# Substitutions in a minibinder against a DUF317 protein

The target is a DUF317 domain-containing protein from Streptomycetaceae, and the sequence used may be a single domain of it. The site is mostly a face of β-strands and their adjoining loops, mixing small, aromatic and charged side chains.

Target sequence: MLDNPSHHTRDALADAASTGPHPRTPPLAASTDDGRAWLTDPGAPHHVLATLRDAGWGVAEDRSANVYTSSPDACAFVRFTPEHPGGARGPLWEVAVDDHRGDDWTQTFDDSTPSELVHAFVTALLTTRRRTESV

Starting binder, 86 residues: SNRFDYKRRYKFKQEDLERLYRELQEEAKKSEDPEQYKPVLNIFRAAIERGDGILSQRKVEIILLQYEDKDLEELLEFFEEKLEEA

The binder meets the site mainly through its third and fourth helices. Structures and outcomes alike are computed, so every statement about binding is a prediction from a modelled interface, not a measurement. Each variant is made from, and compared with, the parent, meaning the best design so far. Substitutions are always in the binder.

## Helices 3 and 4 against the strands

Arg58→Asn is expected to hurt binding. In the parent, this helix 4 arginine forms a salt bridge with target Glu94, lies against Ala96 and hydrogen-bonds to Thr106. The variant cannot be placed on the target with confidence. Asparagine is short and neutral, so it probably cannot span the same gap or complement the acidic surface.

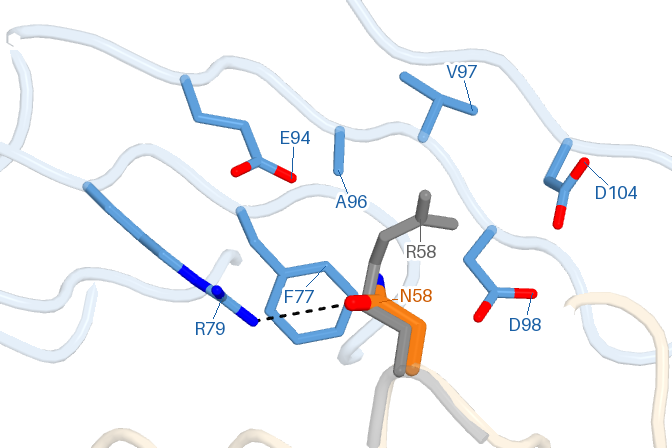
Arg58→Asn near target Glu94, Ala96 and Asp98, with the old side chain gray, the new one orange and target residues blue. In every panel, a dashed line is a polar contact in that particular model; only those that persist from model to model count as bonds in the text.

Asn42→Ile is expected to hurt badly, and yields no reliable binding position. From helix 3, the asparagine hydrogen-bonds to the target's Ser70 side chain and the backbone of Ser70 and Ser71, while touching Pro72. An isoleucine side chain can neither donate nor accept hydrogen bonds, which likely leaves those groups without a partner.

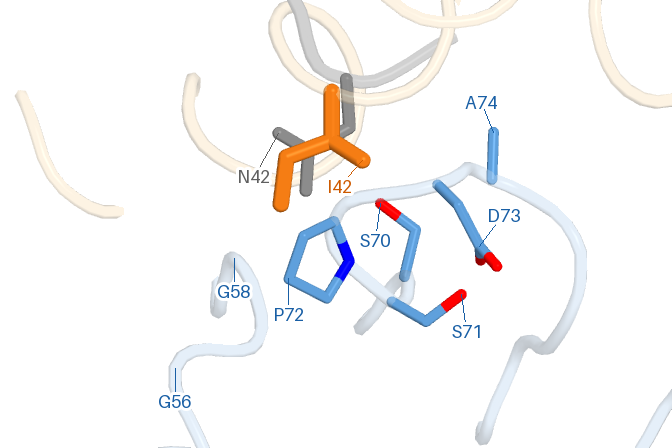
Asn42→Ile, laid onto the parent's pose, beside target Ser70, Ser71 and Pro72.

Lys38→Leu is expected to help, and becomes the parent. Both side chains rest against target Gly58, so the contacts do not explain the gain. Glycine leaves the strand's backbone exposed, and an uncharged neighbour may cover it at less cost than a lysine, which prefers to stay in water.

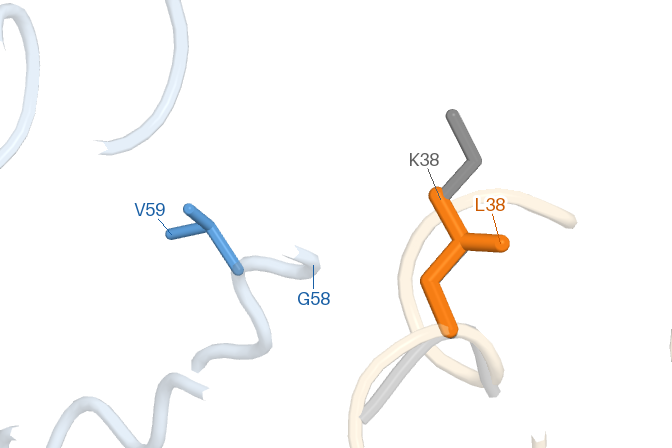
Lys38→Leu next to target Gly58 and Val59.

With Ile62→Tyr, the change is expected to hurt severely. The isoleucine makes a nonpolar contact with target Phe77, whereas the variant has no dependable modelled arrangement. A plausible reading is that the larger, rigid ring does not fit between helix and strands.

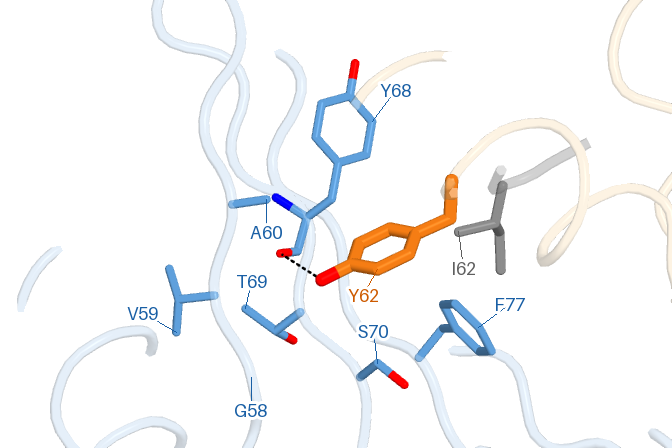
Ile62→Tyr among target Tyr68, Ser70 and Phe77.

Asn42→Ile, now on the parent carrying Leu38, is again expected to hurt badly. The complex once more becomes uncertain, suggesting that the leucine cannot make up for the asparagine's hydrogen bonds to target Ser70 and Ser71.

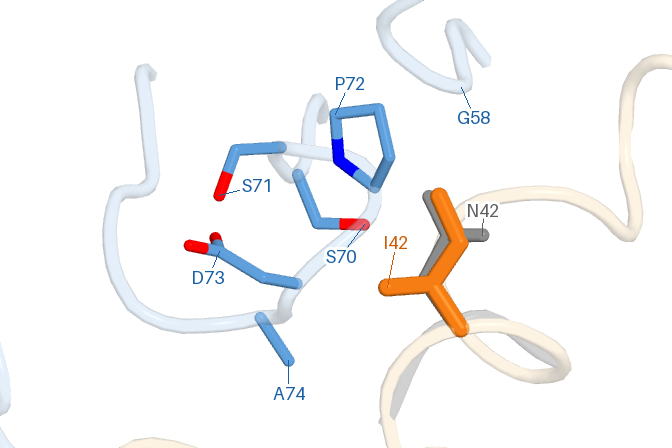
Asn42→Ile, superimposed on the parent's pose, near target Ser70, Ser71 and Pro72.

## Along helix 4

Lys70→Gln is expected to hurt a great deal, with no trustworthy placement for the variant. The lysine has no consistent contact with the target in this parent, so the contacts offer no explanation. Its charge might matter at longer range or within the binder, but that is conjecture.

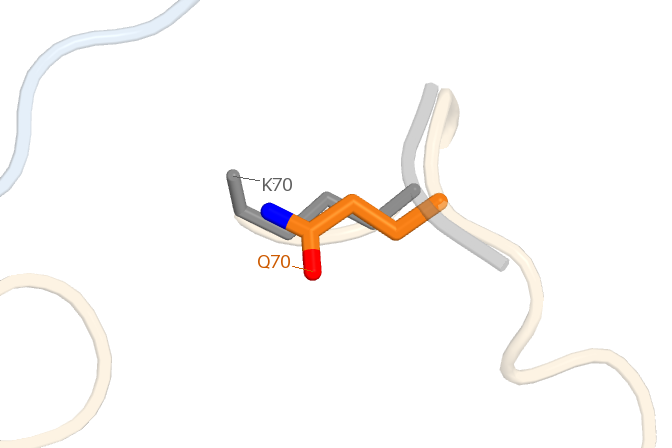
Lys70→Gln, laid onto the parent's pose, with no target residue close enough to be drawn.

Arg58→Glu is expected to hurt heavily, and the modelled docking is unreliable. The substitution puts a negative charge where arginine pairs with target Glu94, with Asp98 also nearby. Together with the asparagine result, this points to a need for a long, positive side chain, with repulsion probably adding to the penalty here.

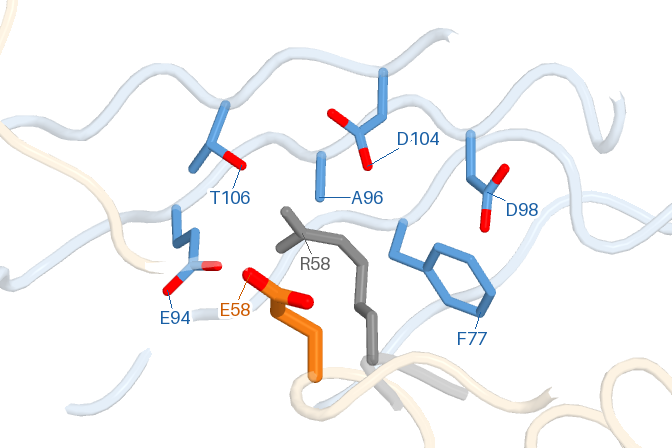
Arg58→Glu facing target Glu94, Asp98 and Thr106.

Gln66→Ile is expected to help greatly, and is carried forward alongside Leu38. The glutamine lies against target Tyr68, while the isoleucine only grazes Tyr68 and Ala60. The new interactions appear elsewhere: binder Arg58 forms a salt bridge with target Asp98, binder Glu61 forms one with target Arg79, and the backbone of binder Glu68 hydrogen-bonds to target Arg63. A compact nonpolar side chain may let the helix settle better along the strands.

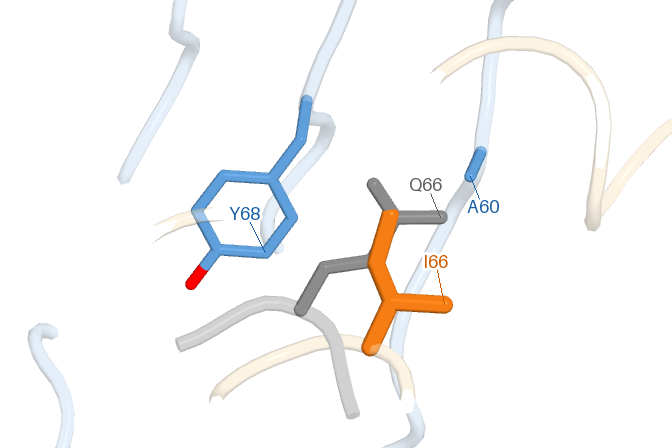
Gln66→Ile beside target Ala60 and Tyr68.

Ile62→Leu is expected to make little difference, so the parent stays. Leucine keeps the contact with target Phe77 and also reaches Tyr68, without a predicted benefit. Given the tyrosine result, this position seems to accept either branching pattern in an aliphatic side chain of this size.

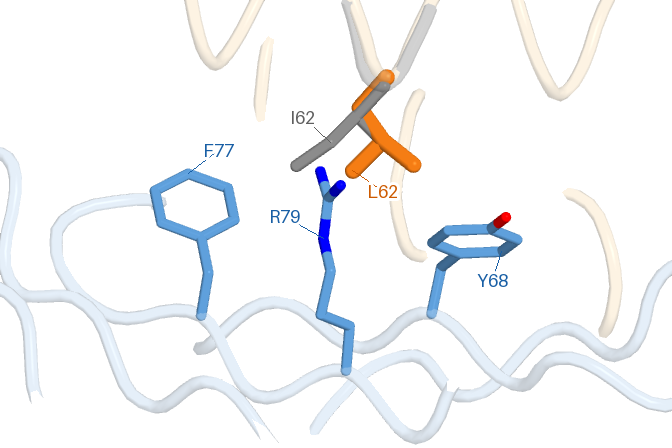
Ile62→Leu near target Tyr68, Phe77 and Arg79.

## The rim and the Tyr68 patch

Leu38→Gln is expected to leave binding about the same, and leucine is retained. Glutamine sits against target Gly58 just as leucine does. Since a polar residue serves equally well, the earlier gain may owe more to removing lysine than to adding a hydrophobic group.

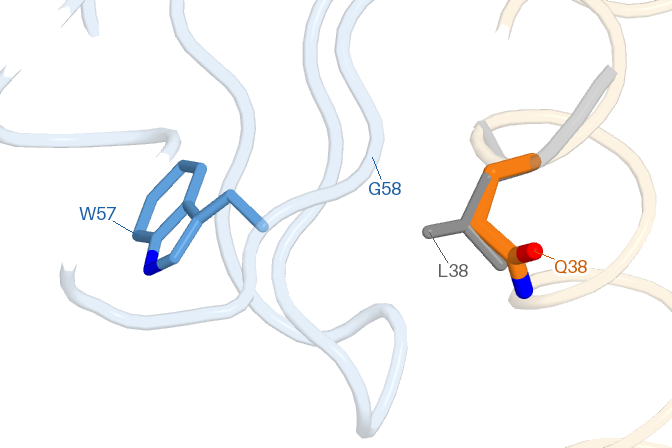
Leu38→Gln next to target Trp57 and Gly58.

For Arg9→Ser, no real change is expected, and the parent stands. The arginine, on the binder's first strand, hydrogen-bonds to the backbone of target His100, while serine makes no lasting contact. A bond at the rim competes with water, which may be why it is dispensable.

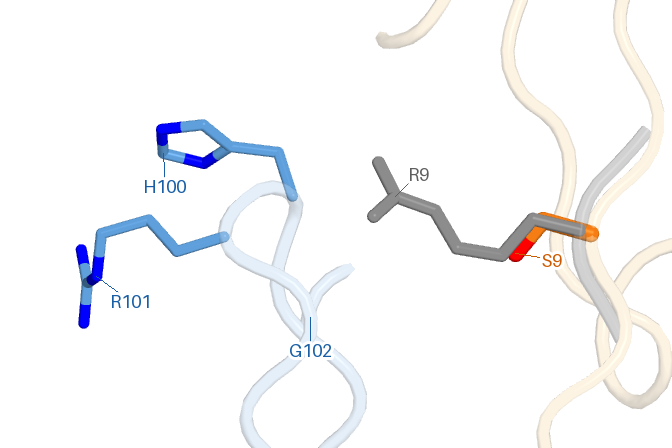
Arg9→Ser by target His100, Arg101 and Gly102.

Ile66→Glu is expected to hurt sharply. Glutamate brushes target Tyr68 but no longer Ala60. Binder Glu61 loses its salt bridge to target Arg79, binder Leu65 leaves target Tyr68, and the backbone of binder Glu68 loses its bond to target Arg63. With both glutamine and glutamate predicted to trail isoleucine, a polar group here seems to unsettle this stretch of the helix.

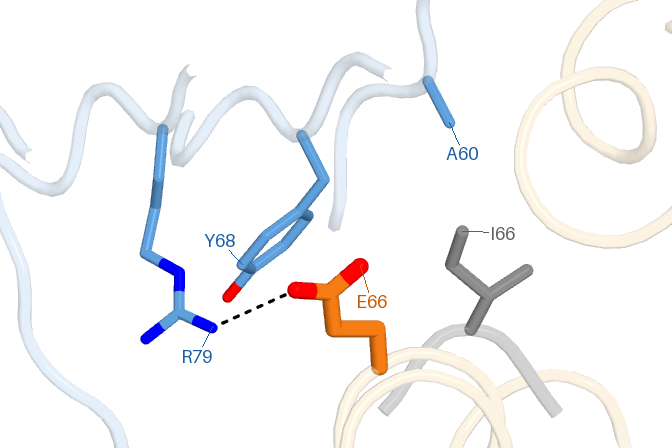
Ile66→Glu near target Ala60, Tyr68 and Arg79.

## The Phe77 patch and nearby charges

Ile43→Tyr is expected to hurt considerably. Isoleucine touches target Phe77, and tyrosine extends that contact to Ser70 and Ala74. However, binder Asn42 loses its hydrogen bonds to target Ser70 and Ser71. New contacts from binder Arg9 to target Asp98 and from binder Asp69 to target Arg63 do not compensate. The ring probably displaces its neighbour, trading well-aimed hydrogen bonds for extra surface.

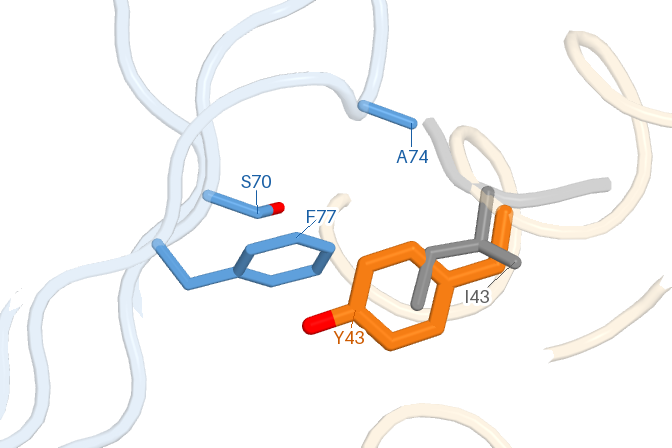
Ile43→Tyr against target Ser70, Ala74 and Phe77.

Glu61→Gln is expected to hurt badly, leaving the binder's position in doubt. In the parent, this glutamate forms the salt bridge with target Arg79. Glutamine has nearly the same shape but no charge, so the charge itself appears to be what matters.

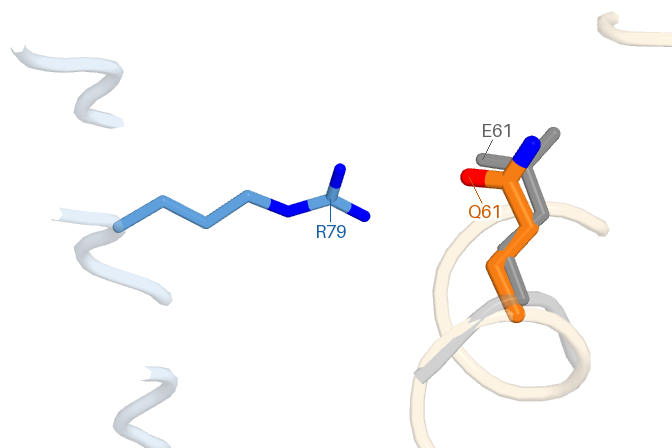
Glu61→Gln, overlaid on the parent's pose, opposite target Arg79.

Lys70→His is expected to hurt. In the current parent, the lysine hydrogen-bonds to the backbone of the target's Glu61. Histidine holds no regular contact, and a new salt bridge from binder Arg9 to target Asp98 does not offset the change. The lost bond may contribute, but glutamine was costly before that bond appeared, so lysine's charge may be the common factor.

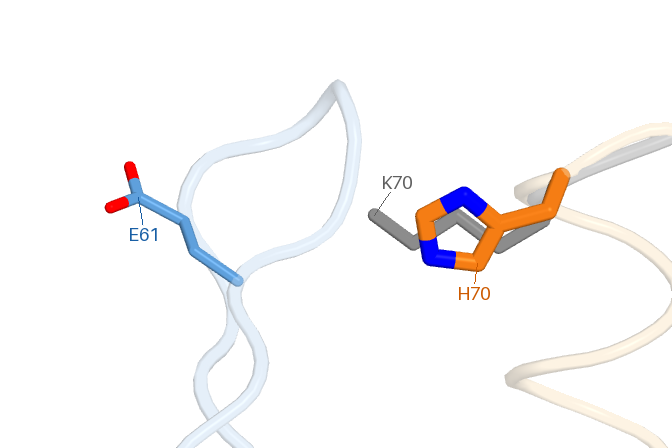
Lys70→His near the target's Glu61.

## The His100 loop and the contacts of helix 3

Arg9→His is expected to be roughly neutral, and is not carried forward. The backbone hydrogen bond moves from target His100 to Arg101, which the histidine also leans against, while binder Arg58 loses its bond to target Thr106. As with serine, this edge position appears tolerant.

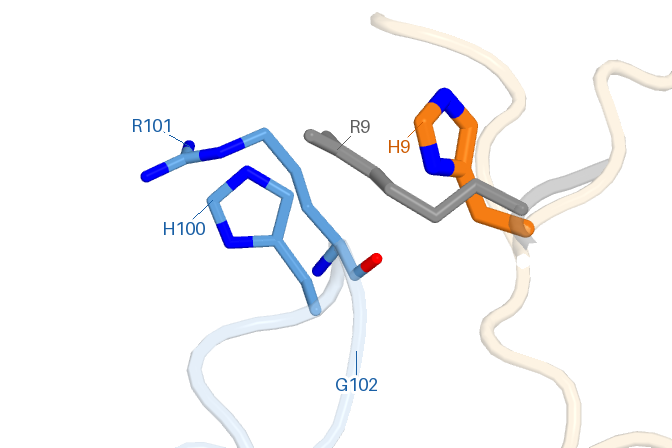
Arg9→His beside target His100, Arg101 and Gly102.

Pro39→Asn is expected to hurt greatly. Proline lies across target Gly58, Val59 and Ala60, and its backbone hydrogen-bonds to Ser70. Asparagine keeps the Gly58 contact and hydrogen-bonds to Ser70 and the backbone of Val59 and Tyr68. Meanwhile, binder Gln36 leaves target Ala60 and binder Asn42 loses its bonds to target Ser70, although binder Arg9 gains a salt bridge with target Asp98. The new polar contacts seem a poor substitute for the ring's close fit.

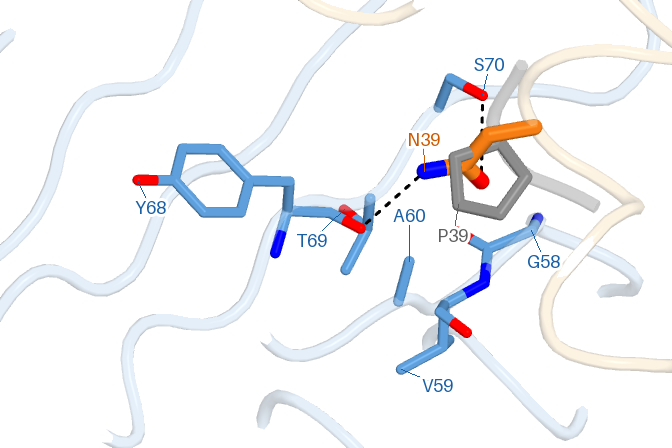
Pro39→Asn over target Gly58, Val59, Ala60, Tyr68 and Ser70.

Pro39→Ala is expected to hurt severely as well. Alanine keeps the Gly58 contact and the backbone bond to Ser70, but no longer covers target Val59 or Ala60. Binder Ile66 moves against target Ala60 and binder Arg9 pairs with target Asp98, without rescuing the prediction. Both replacements suggest that proline's shape, and perhaps its rigidity, suits this flat strand.

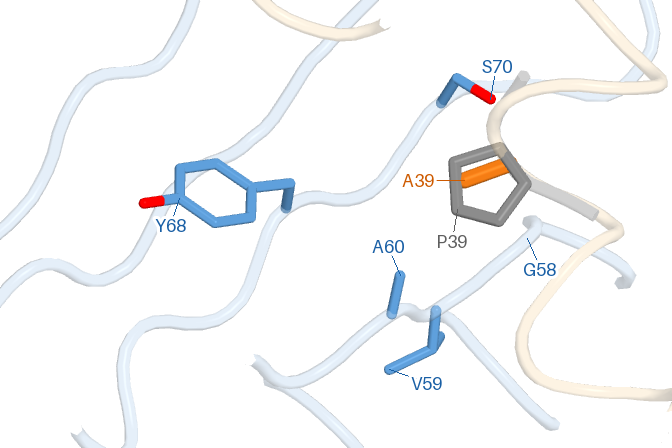
Pro39→Ala over target Gly58, Val59, Ala60 and Ser70.

Ile43→Leu is expected to hurt a great deal. Leucine still touches target Phe77 and adds Ala74, but binder Asn42 loses its bond to the target's Ser70 side chain. The links from binder Glu61 to target Arg79 and from binder Glu68 to target Arg63 also disappear. Like tyrosine, leucine reaches toward Ala74 and disturbs Asn42, suggesting that isoleucine's particular shape keeps the binder seated.

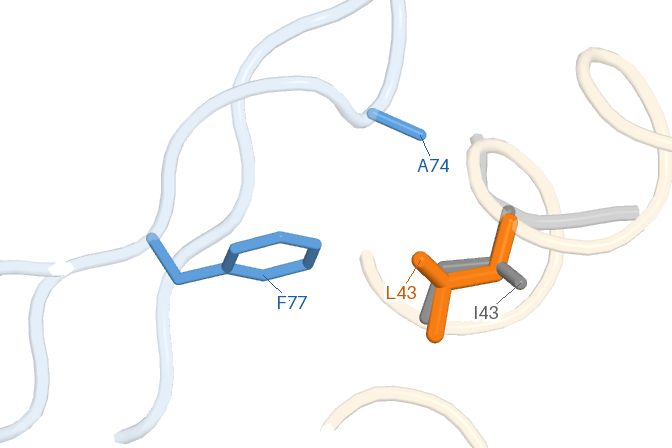
Ile43→Leu against target Ala74 and Phe77.

## What the target wants

The best design overall carries Lys38→Leu/Gln66→Ile. It is expected to bind far better than the starting binder, and its interface is modelled with confidence.

Final binder: SNRFDYKRRYKFKQEDLERLYRELQEEAKKSEDPEQYLPVLNIFRAAIERGDGILSQRKVEIILLIYEDKDLEELLEFFEEKLEEA

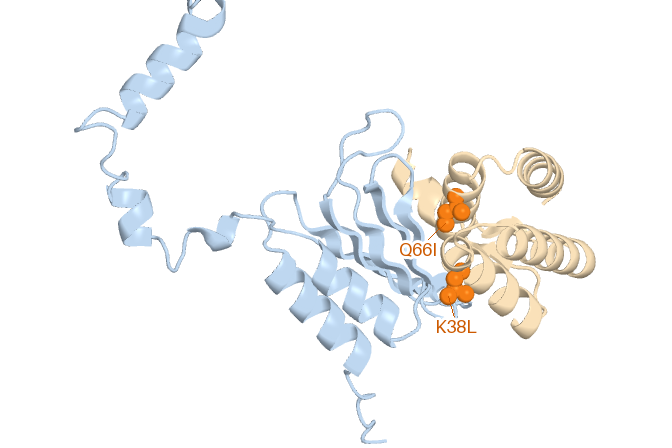
The final complex, with the target pale blue, the binder pale orange and the side chains that differ from the start as orange spheres.

On helix 3, the predictions favor a precise fit: Pro39 across target Gly58 to Ala60, Asn42 hydrogen-bonding to target Ser70 and Ser71, and Ile43 against target Phe77. Position 38 does better with uncharged leucine or glutamine than with lysine.

On helix 4, they favor isoleucine or leucine at 62 and isoleucine at 66, facing the target's Phe77 and Tyr68 patch. Around these, charges should be complementary, with binder Arg58 toward target Glu94 and Asp98, and binder Glu61 toward target Arg79. Binder Lys70 is also preferred, for less certain reasons, while position 9 tolerates arginine, serine or histidine.

The predictions argue against tyrosine at 43 or 62, leucine at 43, polar side chains at 66, replacing Pro39 or Asn42, and removing the charges at 58, 61 or 70. Added contacts at a substituted position are a poor guide, because several variants gain them while loosening the interactions of their neighbours.